Nanobody variants against a bacterial pyridoxamine 5'-phosphate oxidase N-terminal domain-containing protein

The target is a bacterial pyridoxamine 5'-phosphate oxidase N-terminal domain-containing protein: MTDIHAKALSLLNERFGKDSLISLATLDGKRPSVRIVNSYYENGSFYTITYSQSNKIKEIHNNPEVALCGEWFSGHGFAEDLGYILDSKNMNLMSKLTDVFSSWYHNGHIDETDPNTCLLQIKLTDCVLFSNGTKYEIDF

The starting binder is a nanobody, numbered sequentially rather than by an antibody scheme: EVQLVESGGGLVQPGRSLTLSCAASGFTVSSRLMGWYRQAPGKQRELVAAIGSTGTYYADSVKGRFTISRDNAKNSIYLQMNSLRPEDTALYYCAAMPSKDTYNYWGQGTQVTVSS

The predicted pose of the binder on its target:
């Protein structure tokens, strides 16, 4: 791992390893759609809690290629619908996300007993970020 | 210290009923999302039912047959299992779901066996 690559990964963790807003772009056929989501970055992936009947999830099921944009950051990846947040395979990640999103998770906007409340993983393939005038390019 | 203790399992014939109980200590069941999971030998643990402040969840395989409930005075949750089938045979676990600054907690499980 190069010194520059290690710095870029450190910047990703610093900026996005917490509750942060990102723009998520999906494809509706050939037409792009975009919306803001609350997200958490860890180990090459962004995670968000969303609704399985939403347009973004339907679009991802048809074409998992996505783009992301955030604070001096843009990237590409593949999105995977991990299913219902209470599925046993999701319990460890949900423990972490409940803590990360604690400022809003329990304020009534999430219905944990609705099986349409789902966990979305966005696995980065590549990204660009800027810090103090320096451009960092990362392949995953 | 947090503990979850399941009881009420046993051997029953198909079509019969059982009620599982889960007594909690170290926290208040009304303050947590609570659930019942089950695991048959060689299979993955699956969510059966959950109860939260705003609603309940049931797996499709048990809808209309199982009912989850909560008794805050006894600090307990229950699973009423009606019209039991052989495929309901499993070790049933009570769980308190993750919350801020806490991890999930599991009981030791109670065995339900549905056989002729």

All structures and binding effects described here are computed predictions, and none has been measured.

The first design combines P98→V and K100→N in the binder's CDR3, and it comes out behind the start in the prediction. Binder P98 originally rests against target S95, while binder K100 only grazes target D99. The variant cannot be placed reliably on the target, so contacts do not show which mutation is responsible. The start remains the incumbent, the best design so far.

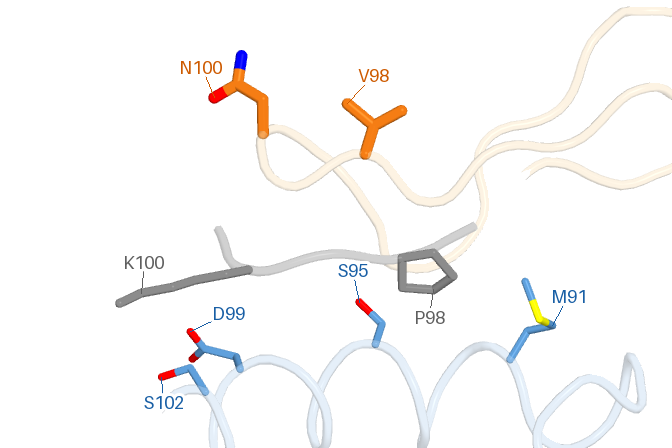
P98→V and K100→N are overlaid on the earlier pose near target M91, S95, D99 and S102, with old side chains gray, new ones orange and target residues blue. The close-ups each come from a single predicted structure, whose polar contacts are dashed; some don't hold up in repeat predictions, and the text doesn't count them.

Y57→I, in CDR2, comes out behind in the prediction. The tyrosine lies against target Y84, T113 and P115, whereas the isoleucine design has no dependable binding geometry. A smaller, branched side chain probably cannot cover this patch as a flat ring does.

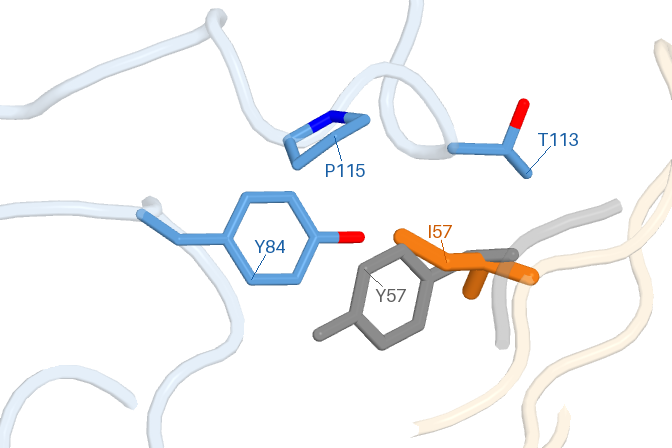
Y57→I is shown beside target Y84, T113 and P115.

Pairing K100→N with T102→Y in CDR3 leaves the design behind in the prediction. The original residues just brush target D99 and S95, respectively. Where their replacements sit is uncertain, and the two effects cannot be separated.

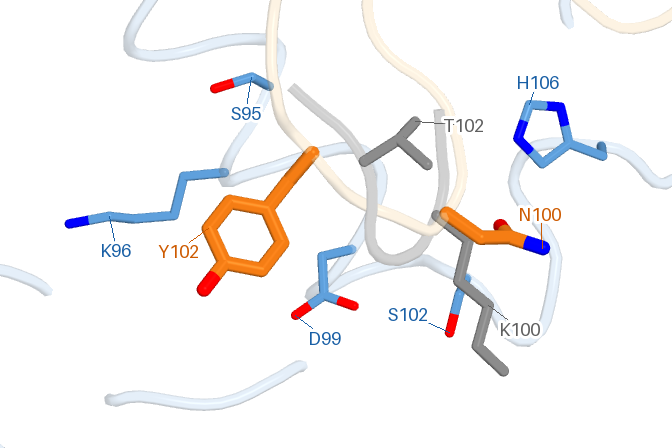
T102→Y and K100→N appear with target S95, K96, D99, S102 and H106.

With M97→K and K100→T, both in CDR3, the prediction puts the design behind. Binder M97 nestles against target L86 and M91, but the variant has no trustworthy placement. A charge may be unwelcome on that hydrophobic surface, although losing binder K100 could also matter.

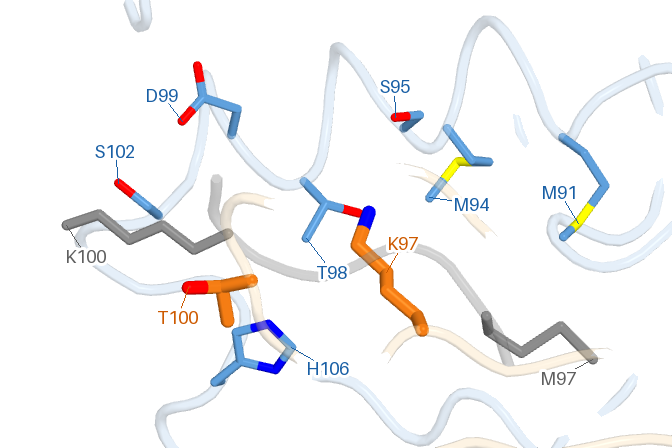
M97→K and K100→T are overlaid on the earlier pose near target M91, M94, D99 and H106.

Y103→G, in CDR3, comes out ahead in the prediction and becomes the incumbent. Tyrosine and glycine both make only marginal contact with target S95, so direct contacts do not explain the gain. Removing the ring may let the loop settle differently.

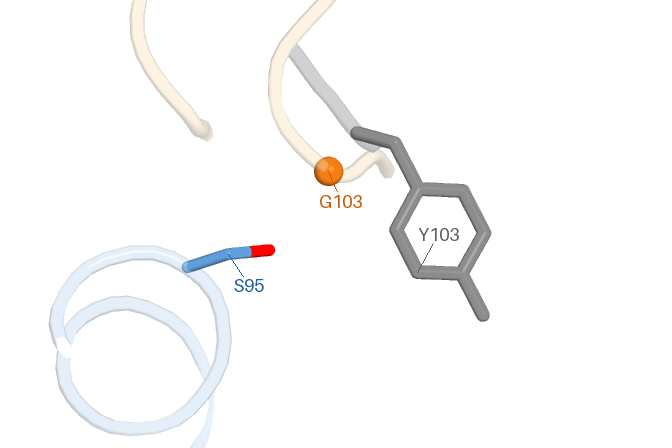
Y103→G is shown beside target S95.

The CDR3 mutation K100→R falls behind in the prediction. In the new incumbent the lysine lies against target S102, and arginine does the same, while binder P98 gains contact with target T98. These contacts leave the loss unexplained, but keeping the positive charge is apparently not enough.

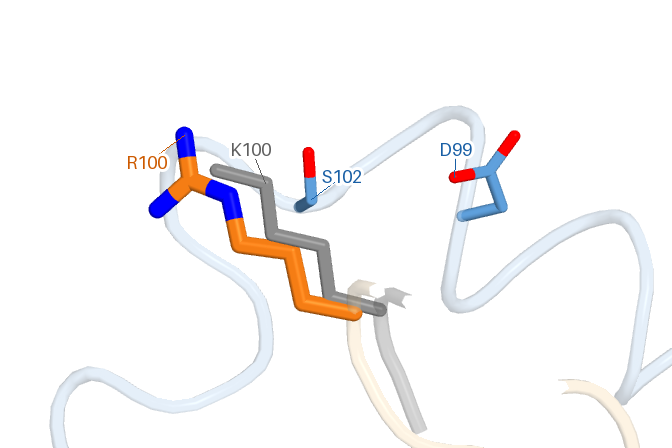
K100→R appears with target D99 and S102.

Next door, D101→G moves ahead in the prediction and is carried forward. The aspartate has no steady partner, whereas glycine skims target D99, and binder K100 now meets target H106. The gain may reflect a more adaptable backbone or the removal of a negative charge near the target's aspartate.

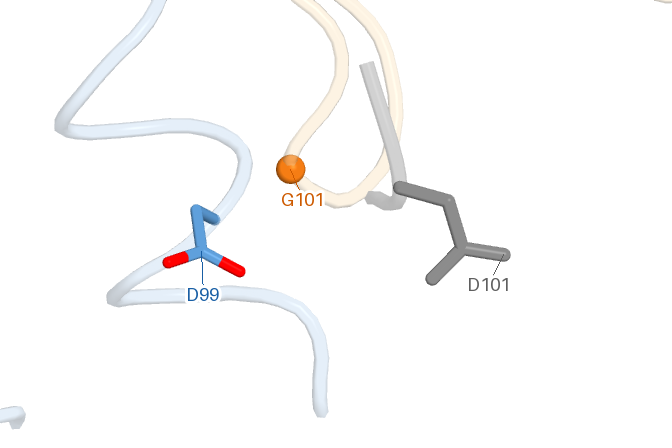
D101→G is shown beside target D99.

L33→V in CDR1 and N104→P in CDR3 together come out far ahead in the prediction, and both join the incumbent. Binder position 33 exchanges target L86 for T113 while keeping E112, and proline rests on target M91 as asparagine does. The backbones of binder G101 and G103 gain hydrogen bonds to target S95. Proline may hold the loop in a shape that suits the target helix, but neither mutation can be credited alone.

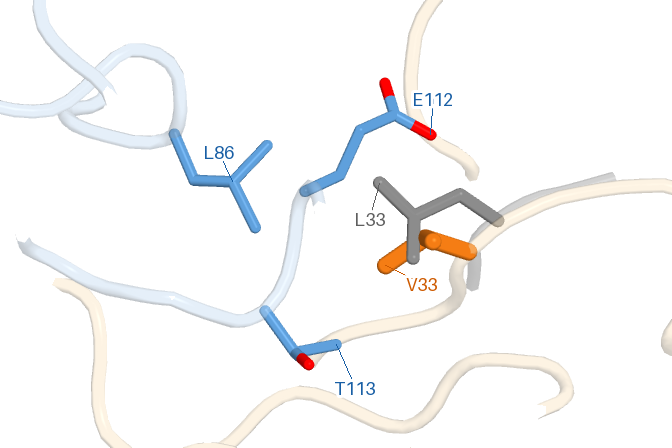
L33→V appears with target L86, E112 and T113.

Combining K100→R with the reversal P104→N puts the design behind in the prediction. Arginine keeps lysine's packing and backbone hydrogen bond with target H106 but lacks its backbone bond to target T98. Asparagine still meets target M91, now joined by binder W106, yet binder G101 loses its bonds to target S95 and T98, and binder G103 its bond to target S95. This fits a loop-shaping role for proline, although arginine is already unfavorable alone in an earlier design.

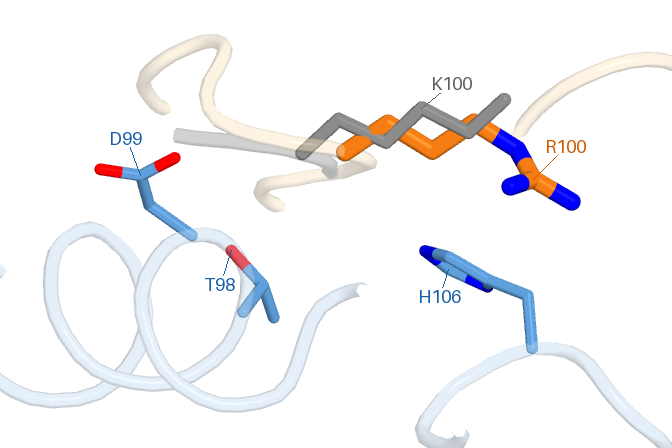
K100→R is shown with target T98, D99 and H106.

S99→T, in CDR3, comes out about level in the prediction and is not kept. Serine lightly touches target T98 and H106, while threonine forms a hydrogen bond to that histidine. The new bond may merely replace one made with water.

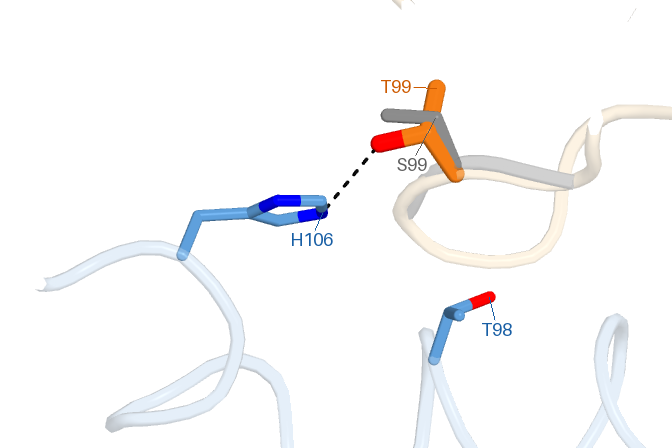
S99→T appears beside target T98 and H106.

For P98→A the prediction is also about even, and the incumbent stays. Proline covers target M91, M94 and S95, of which alanine keeps only S95. Binder G101 loses its bond to that serine, while binder W106 picks up target M91, perhaps compensating.

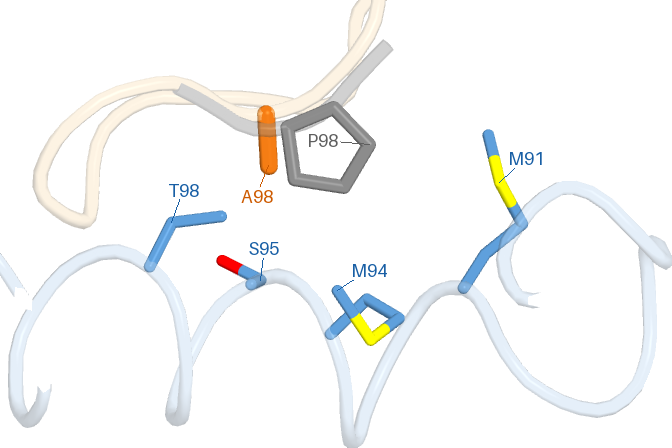
P98→A is shown with target M91, M94, S95 and T98.

S99→L finishes roughly level in the prediction and is not adopted. Leucine presses against target H106, which serine scarcely reaches. Added packing here seems to bring no more benefit than an added hydrogen bond.

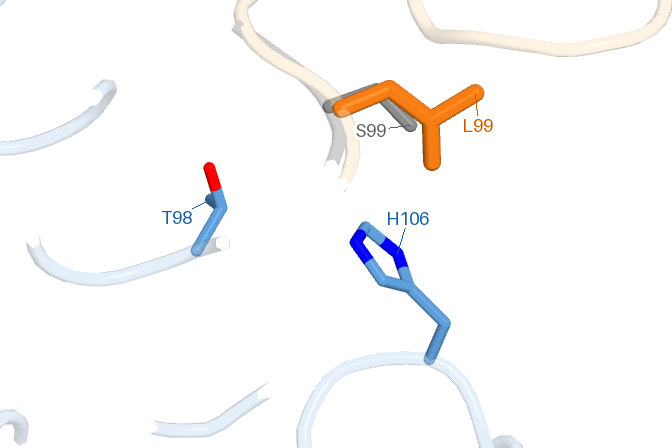
S99→L appears beside target T98 and H106.

P98→T comes out behind in the prediction. Proline's packing against target M91, M94 and S95 gives way to glancing contact with target S95 and T98. Binder G101 loses its bonds to both of the latter, although binder Y37 and W106 gain contact with target M91. Since alanine is tolerated, threonine's branching or polarity is a likelier cause than loss of the ring alone.

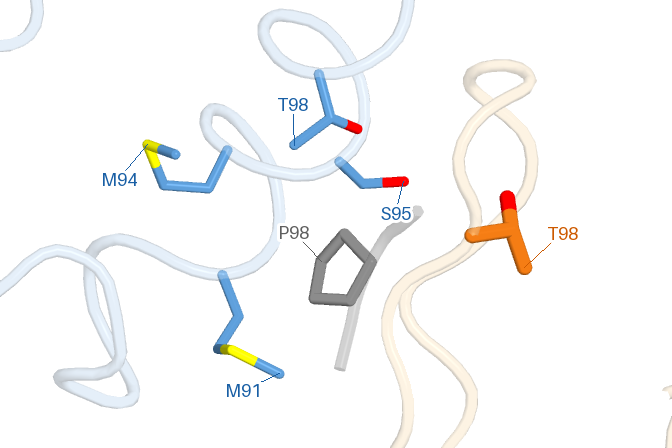
P98→T is shown with target M91, M94, S95 and T98.

M97→F leaves the design about level in the prediction, so methionine stays. Phenylalanine retains target L86 and M91 and also reaches target I85, M94 and E112. Binder V33 gains target L86, and binder Y37 and W106 gain target M91. The site seems to accept a larger hydrophobic residue without rewarding it.

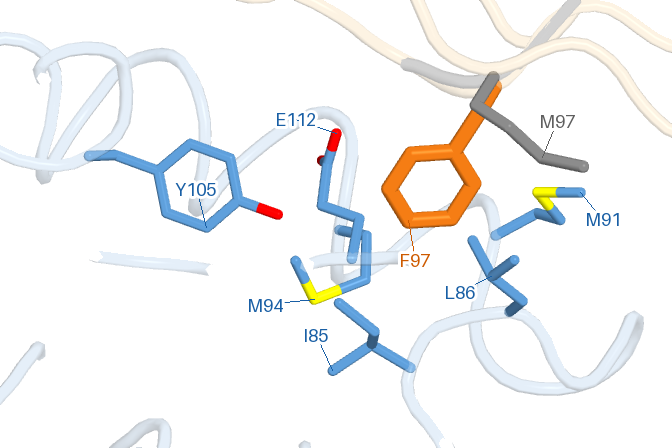
M97→F appears among target I85, L86, M91, M94, Y105 and E112.

Together, T102→Q and G103→N in CDR3 land behind in the prediction. Either residue at binder position 102 only grazes target S95, while asparagine replaces glycine's backbone hydrogen bond to that serine with a bond of its own. A preference for glycine would fit the earlier result at position 103, but the glutamine may contribute too.

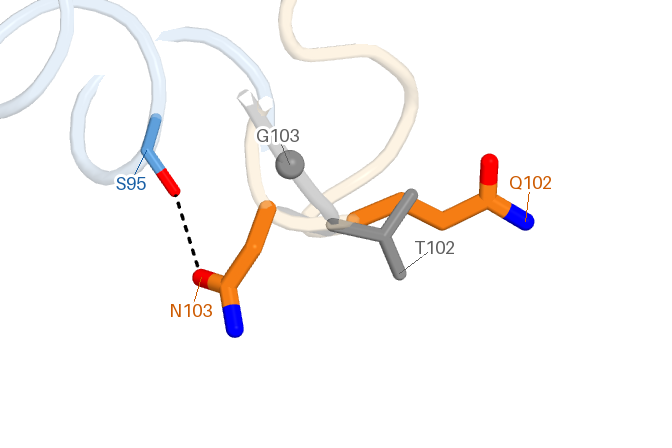
G103→N and T102→Q are shown beside target S95.

The design carrying Y57→W in CDR2 and S99→L in CDR3 comes out behind in the prediction. Tryptophan meets target Y84, T113 and P115 just as tyrosine does, and leucine again leans on target H106. Because S99→L alone makes little difference, suspicion falls on the larger ring, though its contacts reveal no defect.

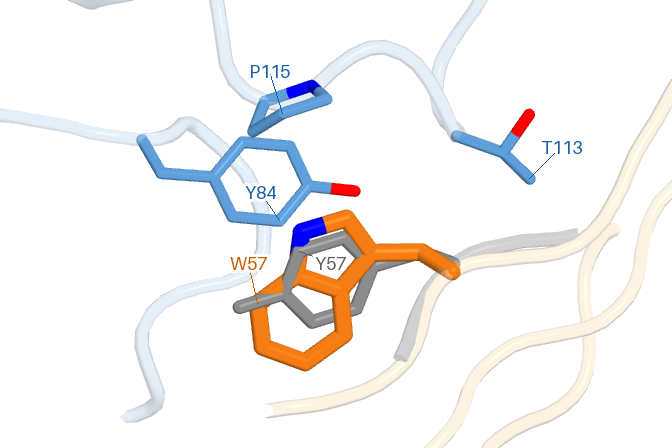
Y57→W appears with target Y84, T113 and P115.

G52→K in CDR2 with S99→F in CDR3 ends about even in the prediction, and neither is retained. Where glycine hardly reaches target T113, lysine lies against it and forms a salt bridge with target E112. Phenylalanine adds packing against target H106. The cost of desolvating and ordering the lysine may offset its new contacts.

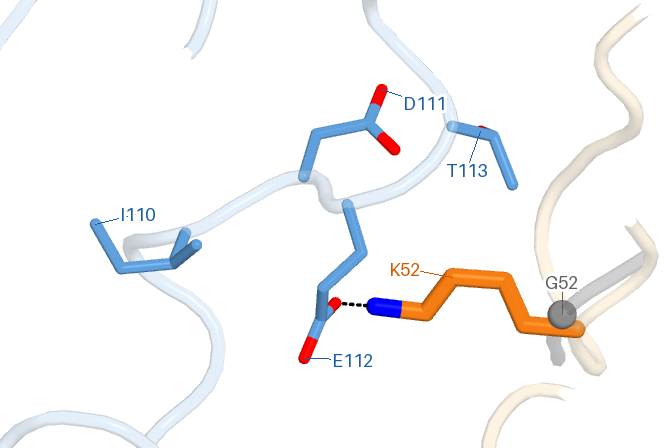
G52→K is shown beside target I110, D111, E112 and T113.

V33→H in CDR1 and P98→L in CDR3 put the design far behind in the prediction. The incumbent's valine contacts target E112 and T113, and its proline target M91, M94 and S95, but the variant has no reliable placement. Either larger side chain could crowd the interface.

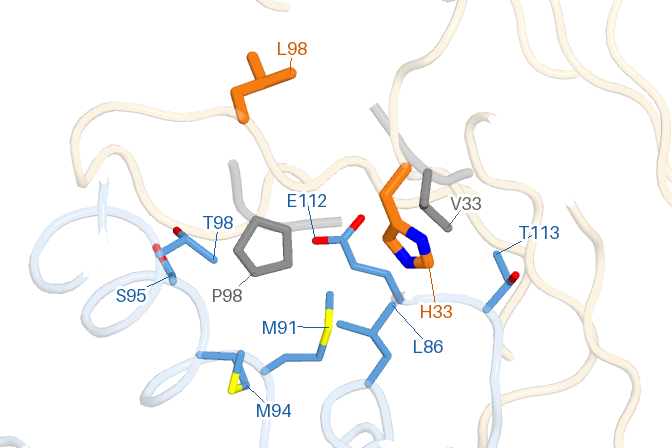
V33→H and P98→L appear with target L86, M91, M94, S95, T98, E112 and T113.

The best design overall carries L33→V, D101→G, Y103→G and N104→P, and it comes out far ahead of the start in the prediction, with a confidently modelled interface: EVQLVESGGGLVQPGRSLTLSCAASGFTVSSRVMGWYRQAPGKQRELVAAIGSTGTYYADSVKGRFTISRDNAKNSIYLQMNSLRPEDTALYYCAAMPSKGTGPYWGQGTQVTVSS

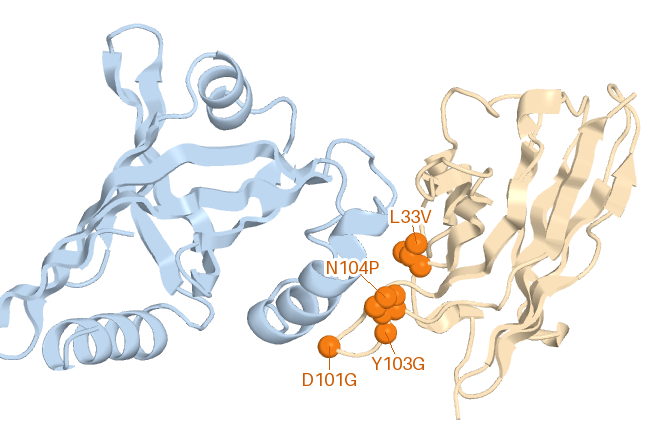
The final complex shows the target in pale blue and the binder in pale orange, with side chains that differ from the start as orange spheres.

The predictions favor a binder that covers the target's hydrophobic surface and lays its CDR3 backbone against the helix bearing target S95 and T98. In the binder's framework, L47 meets target Y84 and L86, Y37 hydrogen-bonds to the backbone of target L86, and the R45 backbone bonds to target S88, although these positions are never varied. Against the target's loops, the preferred binder residues are tyrosine at 57 and a compact valine at 33, the latter supported only in combination with proline at 104.

In the binder's CDR3, the predictions favor a hydrophobic methionine or phenylalanine at 97, a small proline or alanine at 98, lysine at 100, glycines at 101 and 103 making backbone hydrogen bonds, and proline at 104 against target M91. Binder position 99 accepts polar and hydrophobic side chains alike. The predictions disfavor isoleucine at 57, threonine at 98 and arginine at 100, and paired mutations also suggest avoiding tryptophan at 57, a charge at 97, and histidine at 33 together with leucine at 98. Extra side-chain contacts alone do not ensure stronger predicted binding, which appears to depend more on a CDR3 shaped to fit the helix.